The binder covers a surface of the Phytophthora Crinkler effector protein N-terminal domain-containing protein that is made of strands near the N terminus, neighbouring loops and several acidic side chains. It is a helical minibinder of 89 residues. All structures and outcomes described here are computed, and none has been tested at the bench.

Target sequence: MVQLFCAIVGEAGSALPVKIDQSETVGDLKKAIKGEKKNGLKDVDADKLQLFLAKKNSVWLRDDDSLDAMLRSGTVDTSCMKMRASWKLNKPSLFGPGVSLGEDVVHLLVVVPEGAGIGVERDIMSVSGCCTDGS

Starting binder: NAVRIAYRQARRQYRRLSQRIFEFEQQNSKSKKGRKIRKKLIKLLRQMITKSKTLLRILIQNGKTQQVQNTRQFIRRLRKDLKELKKLQ

Here is the predicted structure of the unmutated complex.
């Protein structure tokens, strides 16, 4: 059993402890996180949470002003690996045997999908002949 | 701004304290040394609760609704941890 610190994207200073056994899955971890933040997540199904490993270049992200700025921005660094619900937490790339959890760091970033916020239309106008319909 | 800095410092201190409490709970410590550690952890939690209550009053006076809610949840978590530590006699 380990204690992991989870930070909620969009909520600076939001890191909270969650206890979980490493033989459980990422899906089970989503349920545990919802259980620790019931009031804020009561209307969100646990399986709708997106979890990212808070690790960049093999180093856990520090729980500092830089993290808080990223959390306020509502974005996740693209270097943070997205975790799939079926993965077991004891995978070597996650929380396998001998993993160091460090001090003053966060282990997970949590994205809550509603207003998550980026209804980004990536097929924004670049260009080409498709712009002629406005004519 | 000083209130936001103090809140973040309290949250950072709690993260360290929560990890020390978790590690203490894993050791099943009923020894004389374990009782000393438990007393110290209880004292640190009480100090943090006192500081957080002061922050809460200031946040209420300044109308910071979201921060008030966050601080109430934080105090509730601290009280839960304190209650659990007191059960380990």
């Amino acid at each position: 059993m380990v204690q992991l610190f989870c930070a909620i994207v969009g909520e600076a200073g939001s890191a909270l402890p969650v206890k979980i056994d490493q033989s459980e899955t990422v899906g089970d971890l989503k349920k545990a996180i919802k259980g620790e933040k019931k009031n804020g997540l009561k209307d969100v199904d646990a399986d709708k949470l997106q979890l990212f490993l808070a690790k960049k270049n093999s180093v856990w992200l520090r729980d500092d002003d830089s993290l808080d700025a990223m959390l306020r921005s509502g974005t996740v660094d693209t270097s943070c690996m997205k975790m799939r619900a079926s993965w077991k937490l004891n995978k070597p790339s996650l929380f396998g045997p001998g993993v160091s959890l460090g001090e003053d760091v966060v282990h997970l970033l949590v994205v809550v999908p509603e207003g998550a916020g980026i209804g980004v239309e990536r097929d924004i106008m670049s260009v080409s002949g498709c712009c002629t319909d406005g004519s | 701004n000083a209130v936001r800095i103090a809140y973040r410092q309290a949250r950072r201190q709690y993260r360290r304290l929560s990890q020390r409490i978790f590690e203490f709970e894993q050791q099943n410590s009923k020894s004389k040394k374990g009782r000393k550690i438990r007393k110290k952890l209880i004292k640190l939690l009480r100090q943090m609760i006192t500081k957080s209550k002061t922050l809460l009053r200031i946040l209420i006076q300044n109308g910071k609704t979201q921060q008030v809610q966050n601080t109430r949840q934080f105090i509730r978590r601290l009280r839960k941890d304190l209650k659990e530590l007191k059960k380990l006699q």

Initially, binder helix 1 makes most of the contacts. Its Tyr14 rests on target Pro17, its Phe22 lies over the target's N terminus, and its arginines pair with target Asp63, Asp65, Asp68 and Asp104. From helix 3, Arg77 reaches target Glu36. Each round mutates the parent sequence, meaning the best design so far, and is compared with it.

In round 1, E25Q seems not to matter for predicted binding. The salt bridge from Glu25 in binder helix 1 to target Lys19 becomes a hydrogen bond, which appears to be an adequate substitute in this design. The parent sequence is unchanged.

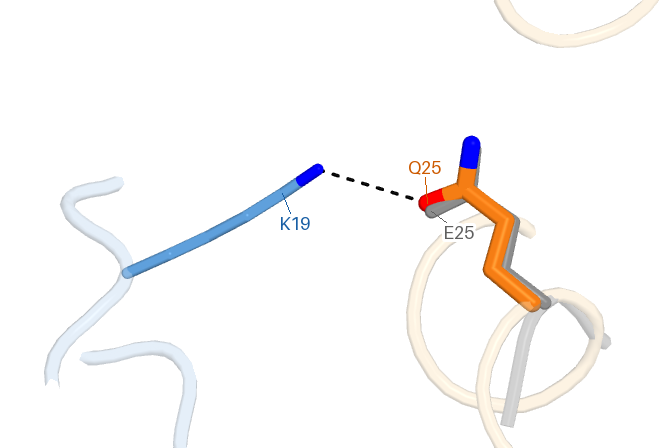
E25Q beside target Lys19, with the old side chain in gray, the new one in orange and target residues in blue. Each close-up shows one of several predicted models, with close polar atoms joined by dashes; the discussion ignores those that don't recur across predictions.

For round 2, the model suggests that R11S/R15N leaves affinity where it was. In helix 1, position 11 trades a hydrogen bond to the backbone of target Ala15 for one to target Ser14. Asn15 still touches target Phe5 but lacks the arginine's salt bridge to target Asp63. The pose shifts, and binder Arg8 loses target Asp65 while meeting Gly13. Gains may offset losses, and neither mutation is kept.

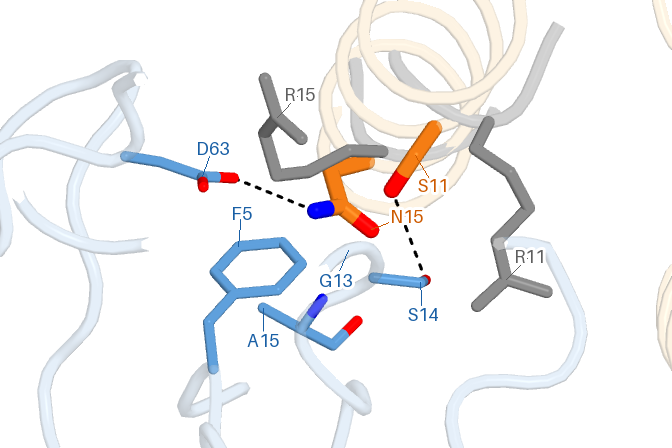
R11S/R15N near target Phe5, Gly13, Ser14, Ala15 and Asp63, with the old binder laid onto the new pose.

Swap in R76S for round 3, and the binder is predicted to bind much like the parent sequence, which stays. Arg76 in helix 3 only grazes target Asn39, so there is probably little to lose. Ser76 makes no lasting contact, and in a shifted pose binder Lys80 pairs with target Glu36.

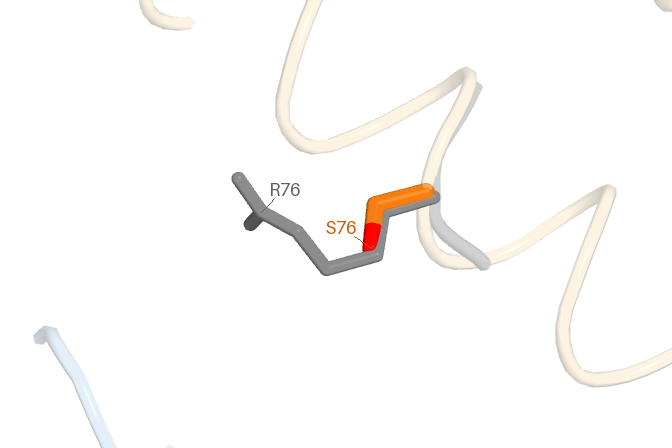
R76S, with the old binder laid onto the new pose and no target residue near enough to draw.

In round 4, Q73D seems to help predicted binding. Gln73 in helix 3 merely brushes target Lys37 and Asn39. Asp73 sits against both, hydrogen bonding to the Asn39 side chain and to the backbone of target Lys38, Asn39 and Gly40. A short carboxylate is well suited to accepting bonds from a loop's backbone amides, which plausibly explains the gain. The pose also shifts, letting binder Asn70 bond to target Glu11 and Lys37. Q73D enters the parent sequence.

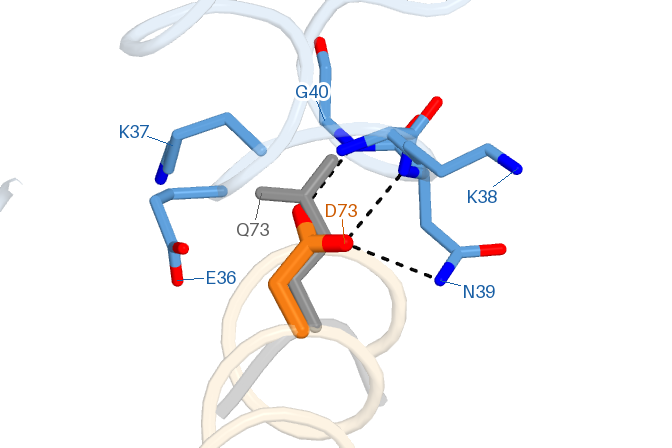
Q73D beside target Glu36 through Gly40, with the old binder laid onto the new pose.

The model suggests that F22V, in round 5, leaves affinity far lower than before. Phe22 in helix 1 spans target Met1, Val2, Gln3 and Lys19, whereas valine reaches only Gln3. Binder Ser18 and Gln19 also lose hydrogen bonds to that glutamine, so the broad ring may hold this stretch of helix against the strand. Phe22 stays.

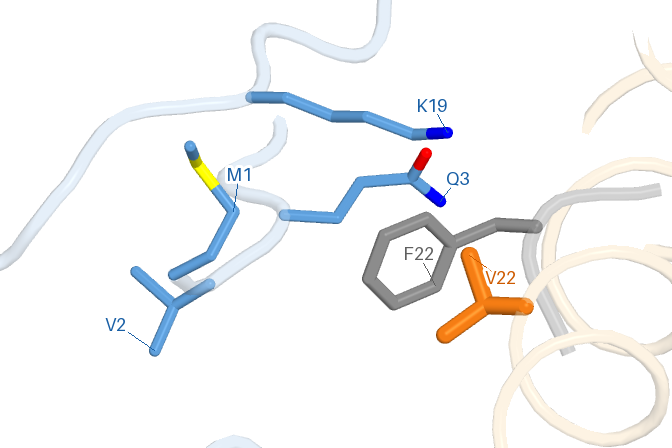
F22V beside target Met1, Val2, Gln3 and Lys19.

With Q67L in round 6, the binder ends up with about the same expected affinity. Neither side chain at this helix 3 position contacts the target consistently, and a new salt bridge between binder Glu84 and target Lys19 brings no evident benefit. The mutation is dropped.

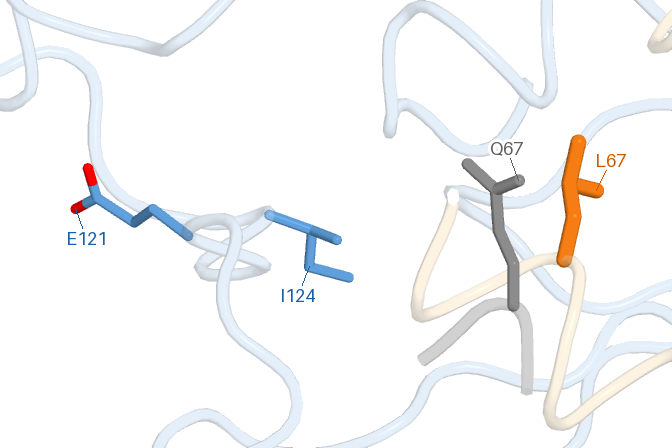
Q67L with target Glu121 and Ile124.

In round 7, F22H seems to hurt predicted binding. Histidine still covers target Met1, Val2 and Gln3 but misses Lys19, and binder Gln19 again loses its bond to target Gln3. A smaller, more polar ring apparently replaces phenylalanine only in part, consistent with the larger penalty for valine. The parent sequence keeps Phe22.

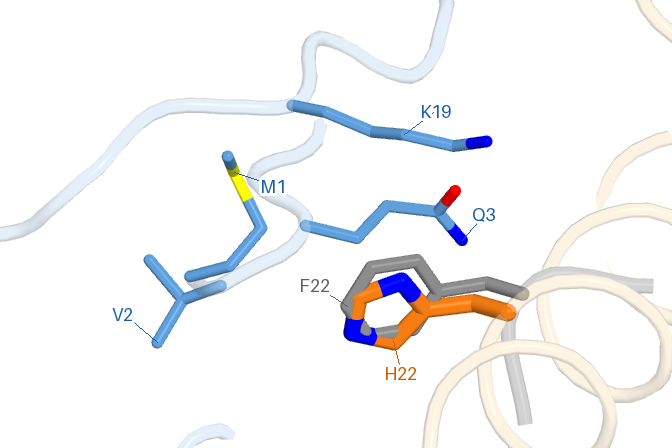
F22H beside target Met1, Val2, Gln3 and Lys19.

For round 8, the model suggests that R11Q/Q69N leaves affinity higher than before. By now Arg11 in helix 1 only skims target Gly13 and Ser14, and Gln11 likewise skims Gly13. In helix 3, both amides at position 69 rest on target Asn39. Binder Glu84 gains a salt bridge to target Lys19, but that also appeared in round 6 without benefit. The contacts leave the gain unexplained, and both mutations are carried forward.

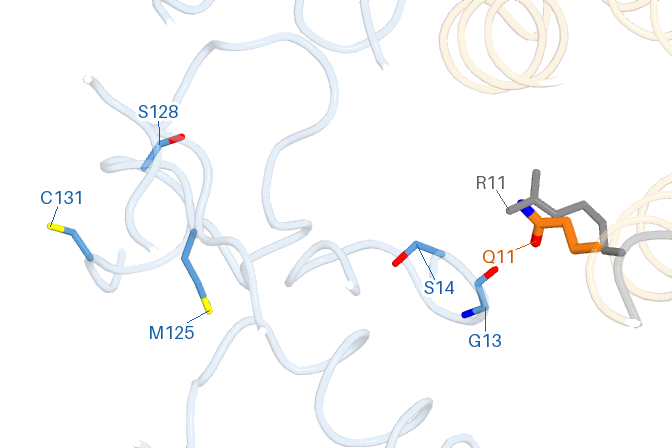
R11Q with target Gly13, Ser14, Met125, Ser128 and Cys131.

Swap in R4F/S18M for round 9, and the result is a stronger predicted binder. Both sit in helix 1. Arg4 has no stable partner, while Phe4 lies against target Ala12 and Arg72. Met18 keeps the serine's backbone hydrogen bond to target Gln3 and its contact with target Pro17. Binder Tyr7 and Arg8 now meet target Gly13, although binder Gln19 and Arg77 lose some contacts. Added nonpolar surface may help, but neither mutation can be credited alone. Both join the parent sequence.

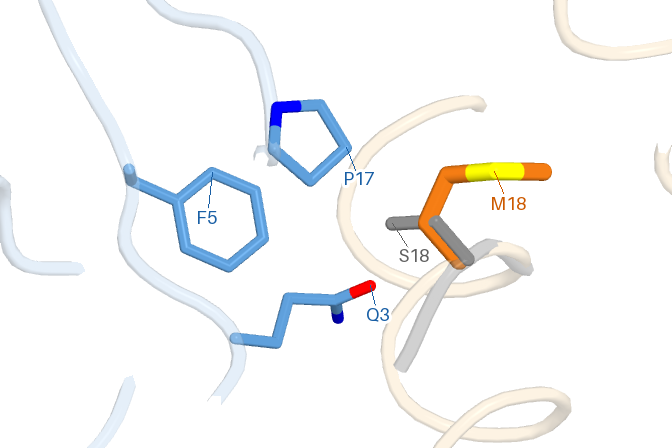
S18M beside target Gln3, Phe5 and Pro17.

In round 10, Y7H seems to hurt predicted binding severely. Tyr7 in helix 1 lies on target Gly13 and hydrogen bonds to its backbone, while the shorter histidine finds no regular partner. The pose shifts and binder Phe4 leaves target Ala12 and Arg72, suggesting that the tyrosine helps seat the start of the helix. Tyr7 is retained.

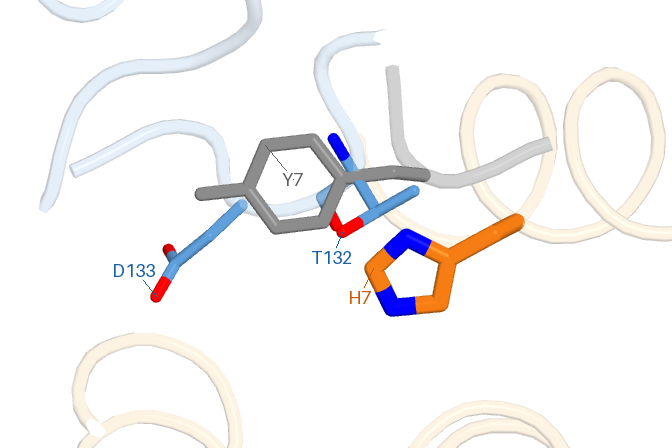
Y7H with target Thr132 and Asp133, the old binder laid onto the new pose.

The model suggests that R77V, in round 11, leaves affinity lower than before. From helix 3, Arg77 forms a salt bridge with target Glu36 and hydrogen bonds to target Gln3 and the Pro17 backbone. Valine offers only packing on target Leu16. Those polar links seem to outweigh any repulsion between the arginine and nearby target Lys19, and Arg77 stays.

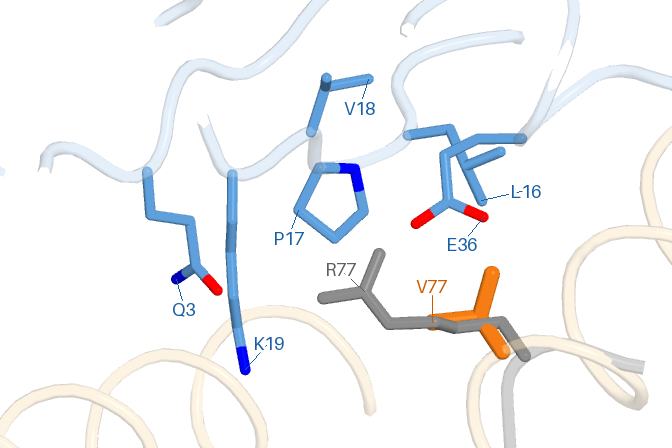
R77V among target Gln3, Leu16, Pro17, Lys19 and Glu36.

With Y7K/N70A in round 12, the binder ends up far weaker in the prediction. Lys7 touches target Ile124 instead of Gly13, and in helix 3 Ala70 cannot make the asparagine's hydrogen bond to target Lys37. The pose shifts and binder Phe4 again loses its partners. Removing Tyr7 may be enough, as in round 10, but the share due to N70A is unknown. Neither mutation is kept.

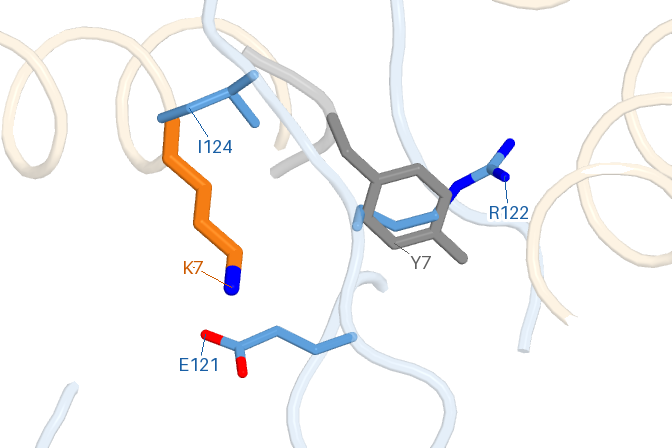
Y7K with target Glu121, Arg122 and Ile124, the old binder laid onto the new pose.

In round 13, N69Q/N70L seems to hurt predicted binding badly. Asn69 and Asn70 in helix 3 contact target Asn39 and Lys37, respectively, and neither replacement holds on to the target. In the shifted pose, binder Tyr7 also loses its bond to target Gly13. Since Gln69 reached Asn39 in earlier designs, the leucine is a suspect, though it is not tested alone. The parent sequence stands.

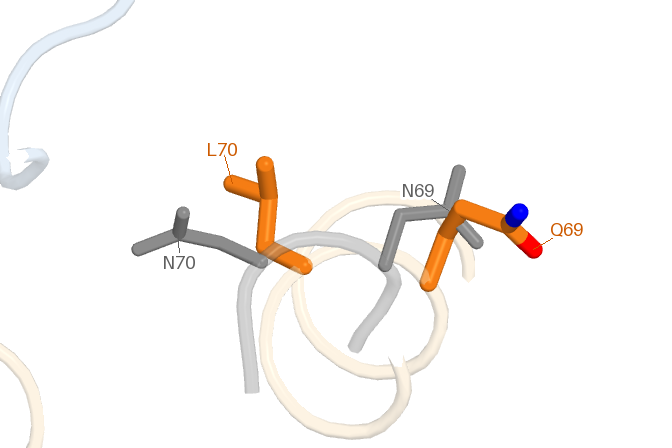
N69Q/N70L, with the old binder laid onto the new pose and no target residue within drawing range.

For round 14, the model suggests that E25Q now leaves affinity lower than before. As in round 1, the salt bridge to target Lys19 becomes a hydrogen bond. This time, binder Met18 also leaves target Pro17, and binder Asp73 loses its bonds to the backbone of target Lys38 and Gly40. The cost of removing the charge thus appears to depend on the rest of the interface. Glu25 is retained.

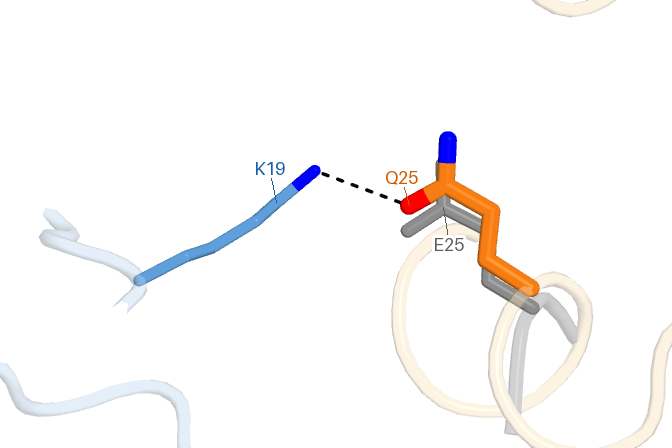
E25Q beside target Lys19.

Swap in Q66Y for round 15, and the binder is expected to bind more tightly. Gln66 in helix 3 touches target Glu11, whereas Tyr66 rests on target Ile118, a suitably nonpolar partner for a ring. The pose shifts: binder Arg8 and Gln11 bond to the backbone of target Ala12 and Gly13, and binder Arg12 meets target Asp63. Meanwhile, binder Phe4 loses its earlier partners and Tyr7 its hydrogen bond. The gain may reflect this rearrangement as much as the ring itself. Q66Y enters the parent sequence.

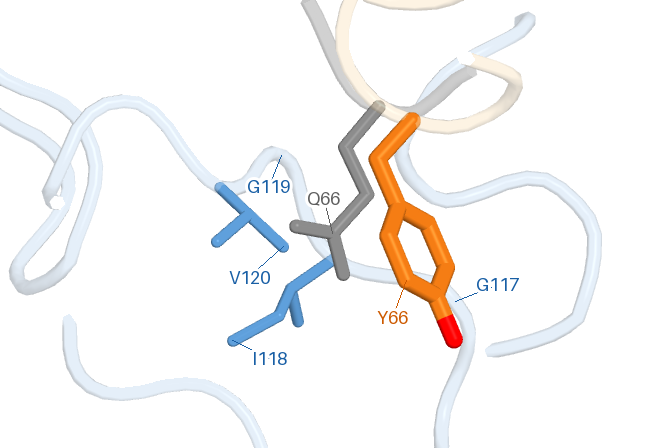
Q66Y beside target Gly117 through Val120, with the old binder laid onto the new pose.

In round 16, R15L seems to hurt predicted binding. In helix 1, leucine preserves the packing on target Phe5 and Ala15 but forfeits the bond to the Ala15 backbone and the salt bridge to target Asp63. The pose shifts, and binder Arg8 takes over Asp63 from Arg12. Asn15 was tolerated alongside R11S in round 2, so the arginine's polar contacts may matter chiefly in this later pose. Arg15 stays.

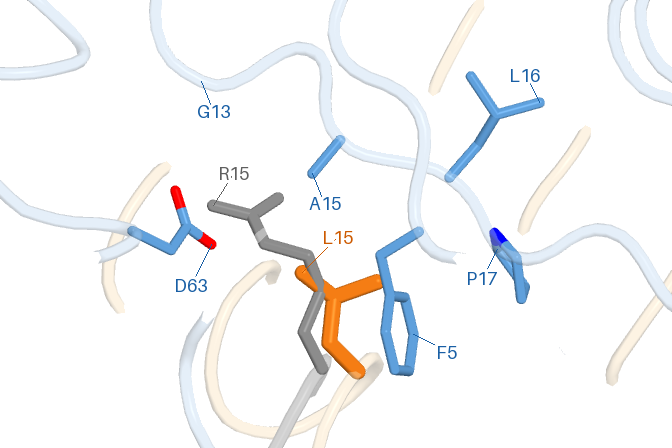
R15L near target Phe5, Ala15, Pro17 and Asp63, with the old binder laid onto the new pose.

The model suggests that N69D, in round 17, leaves affinity far lower than before. Asp69 in helix 3 still touches target Asn39 and even adds a salt bridge to target Lys42, so local contacts do not explain the drop. Farther away, binder Gln11, Met18 and Glu25 lose their links to target Gly13, Pro17 and Lys19, hinting that helix 1 sits less well. The mutation is not kept.

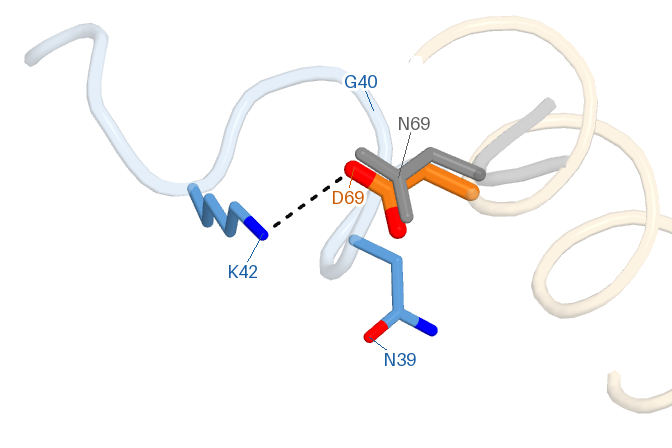
N69D beside target Asn39, Gly40 and Lys42.

The best design overall comes from round 15 and carries R4F/R11Q/S18M/Q66Y/Q69N/Q73D. It is predicted to bind far better than the starting binder, with a confidently modelled interface.

Final binder: NAVFIAYRQAQRQYRRLMQRIFEFEQQNSKSKKGRKIRKKLIKLLRQMITKSKTLLRILIQNGKTYQVNNTRDFIRRLRKDLKELKKLQ

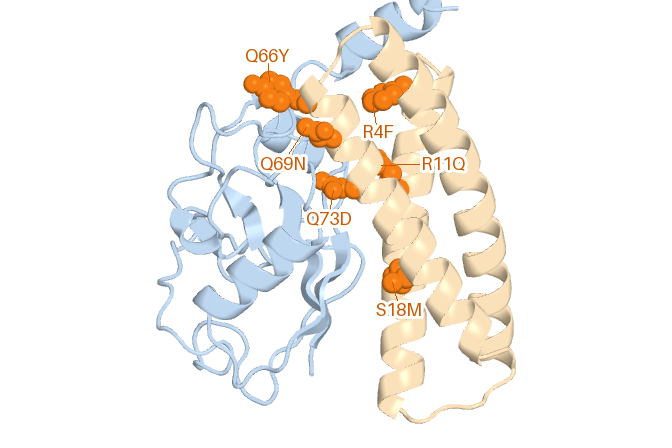
The whole final complex, with the target pale blue, the binder pale orange and side chains that differ from the start as orange spheres.

Against this target, the predictions favor a binder that holds the strands with helix 1 and the Lys37 to Gly40 loop with helix 3. In helix 1, they favor a large nonpolar ring at position 22 over the target's N terminus, glutamate at 25 opposite target Lys19, and arginine at 15 reaching target Asp63. Binder Tyr14 and Met18 cover target Pro17, while Arg12 and Arg16 meet target aspartates, although of these four only position 18 is varied. Tyrosine is preferred at 7, on evidence that predates the last change of pose. Phe4/Met18 and Gln11/Asn69 are supported only as pairs.

In helix 3, the predictions favor aspartate at 73 for the target loop's backbone, neutral amides at 69 and probably 70, tyrosine at 66 against target Ile118, and arginine at 77 for target Glu36. Positions 67 and 76 tolerate the substitutions tried. The predictions disfavor shrinking the rings at 7 and 22, exchanging Arg15 or Arg77 for aliphatic residues, and placing a negative charge at 69, even though it can form a salt bridge.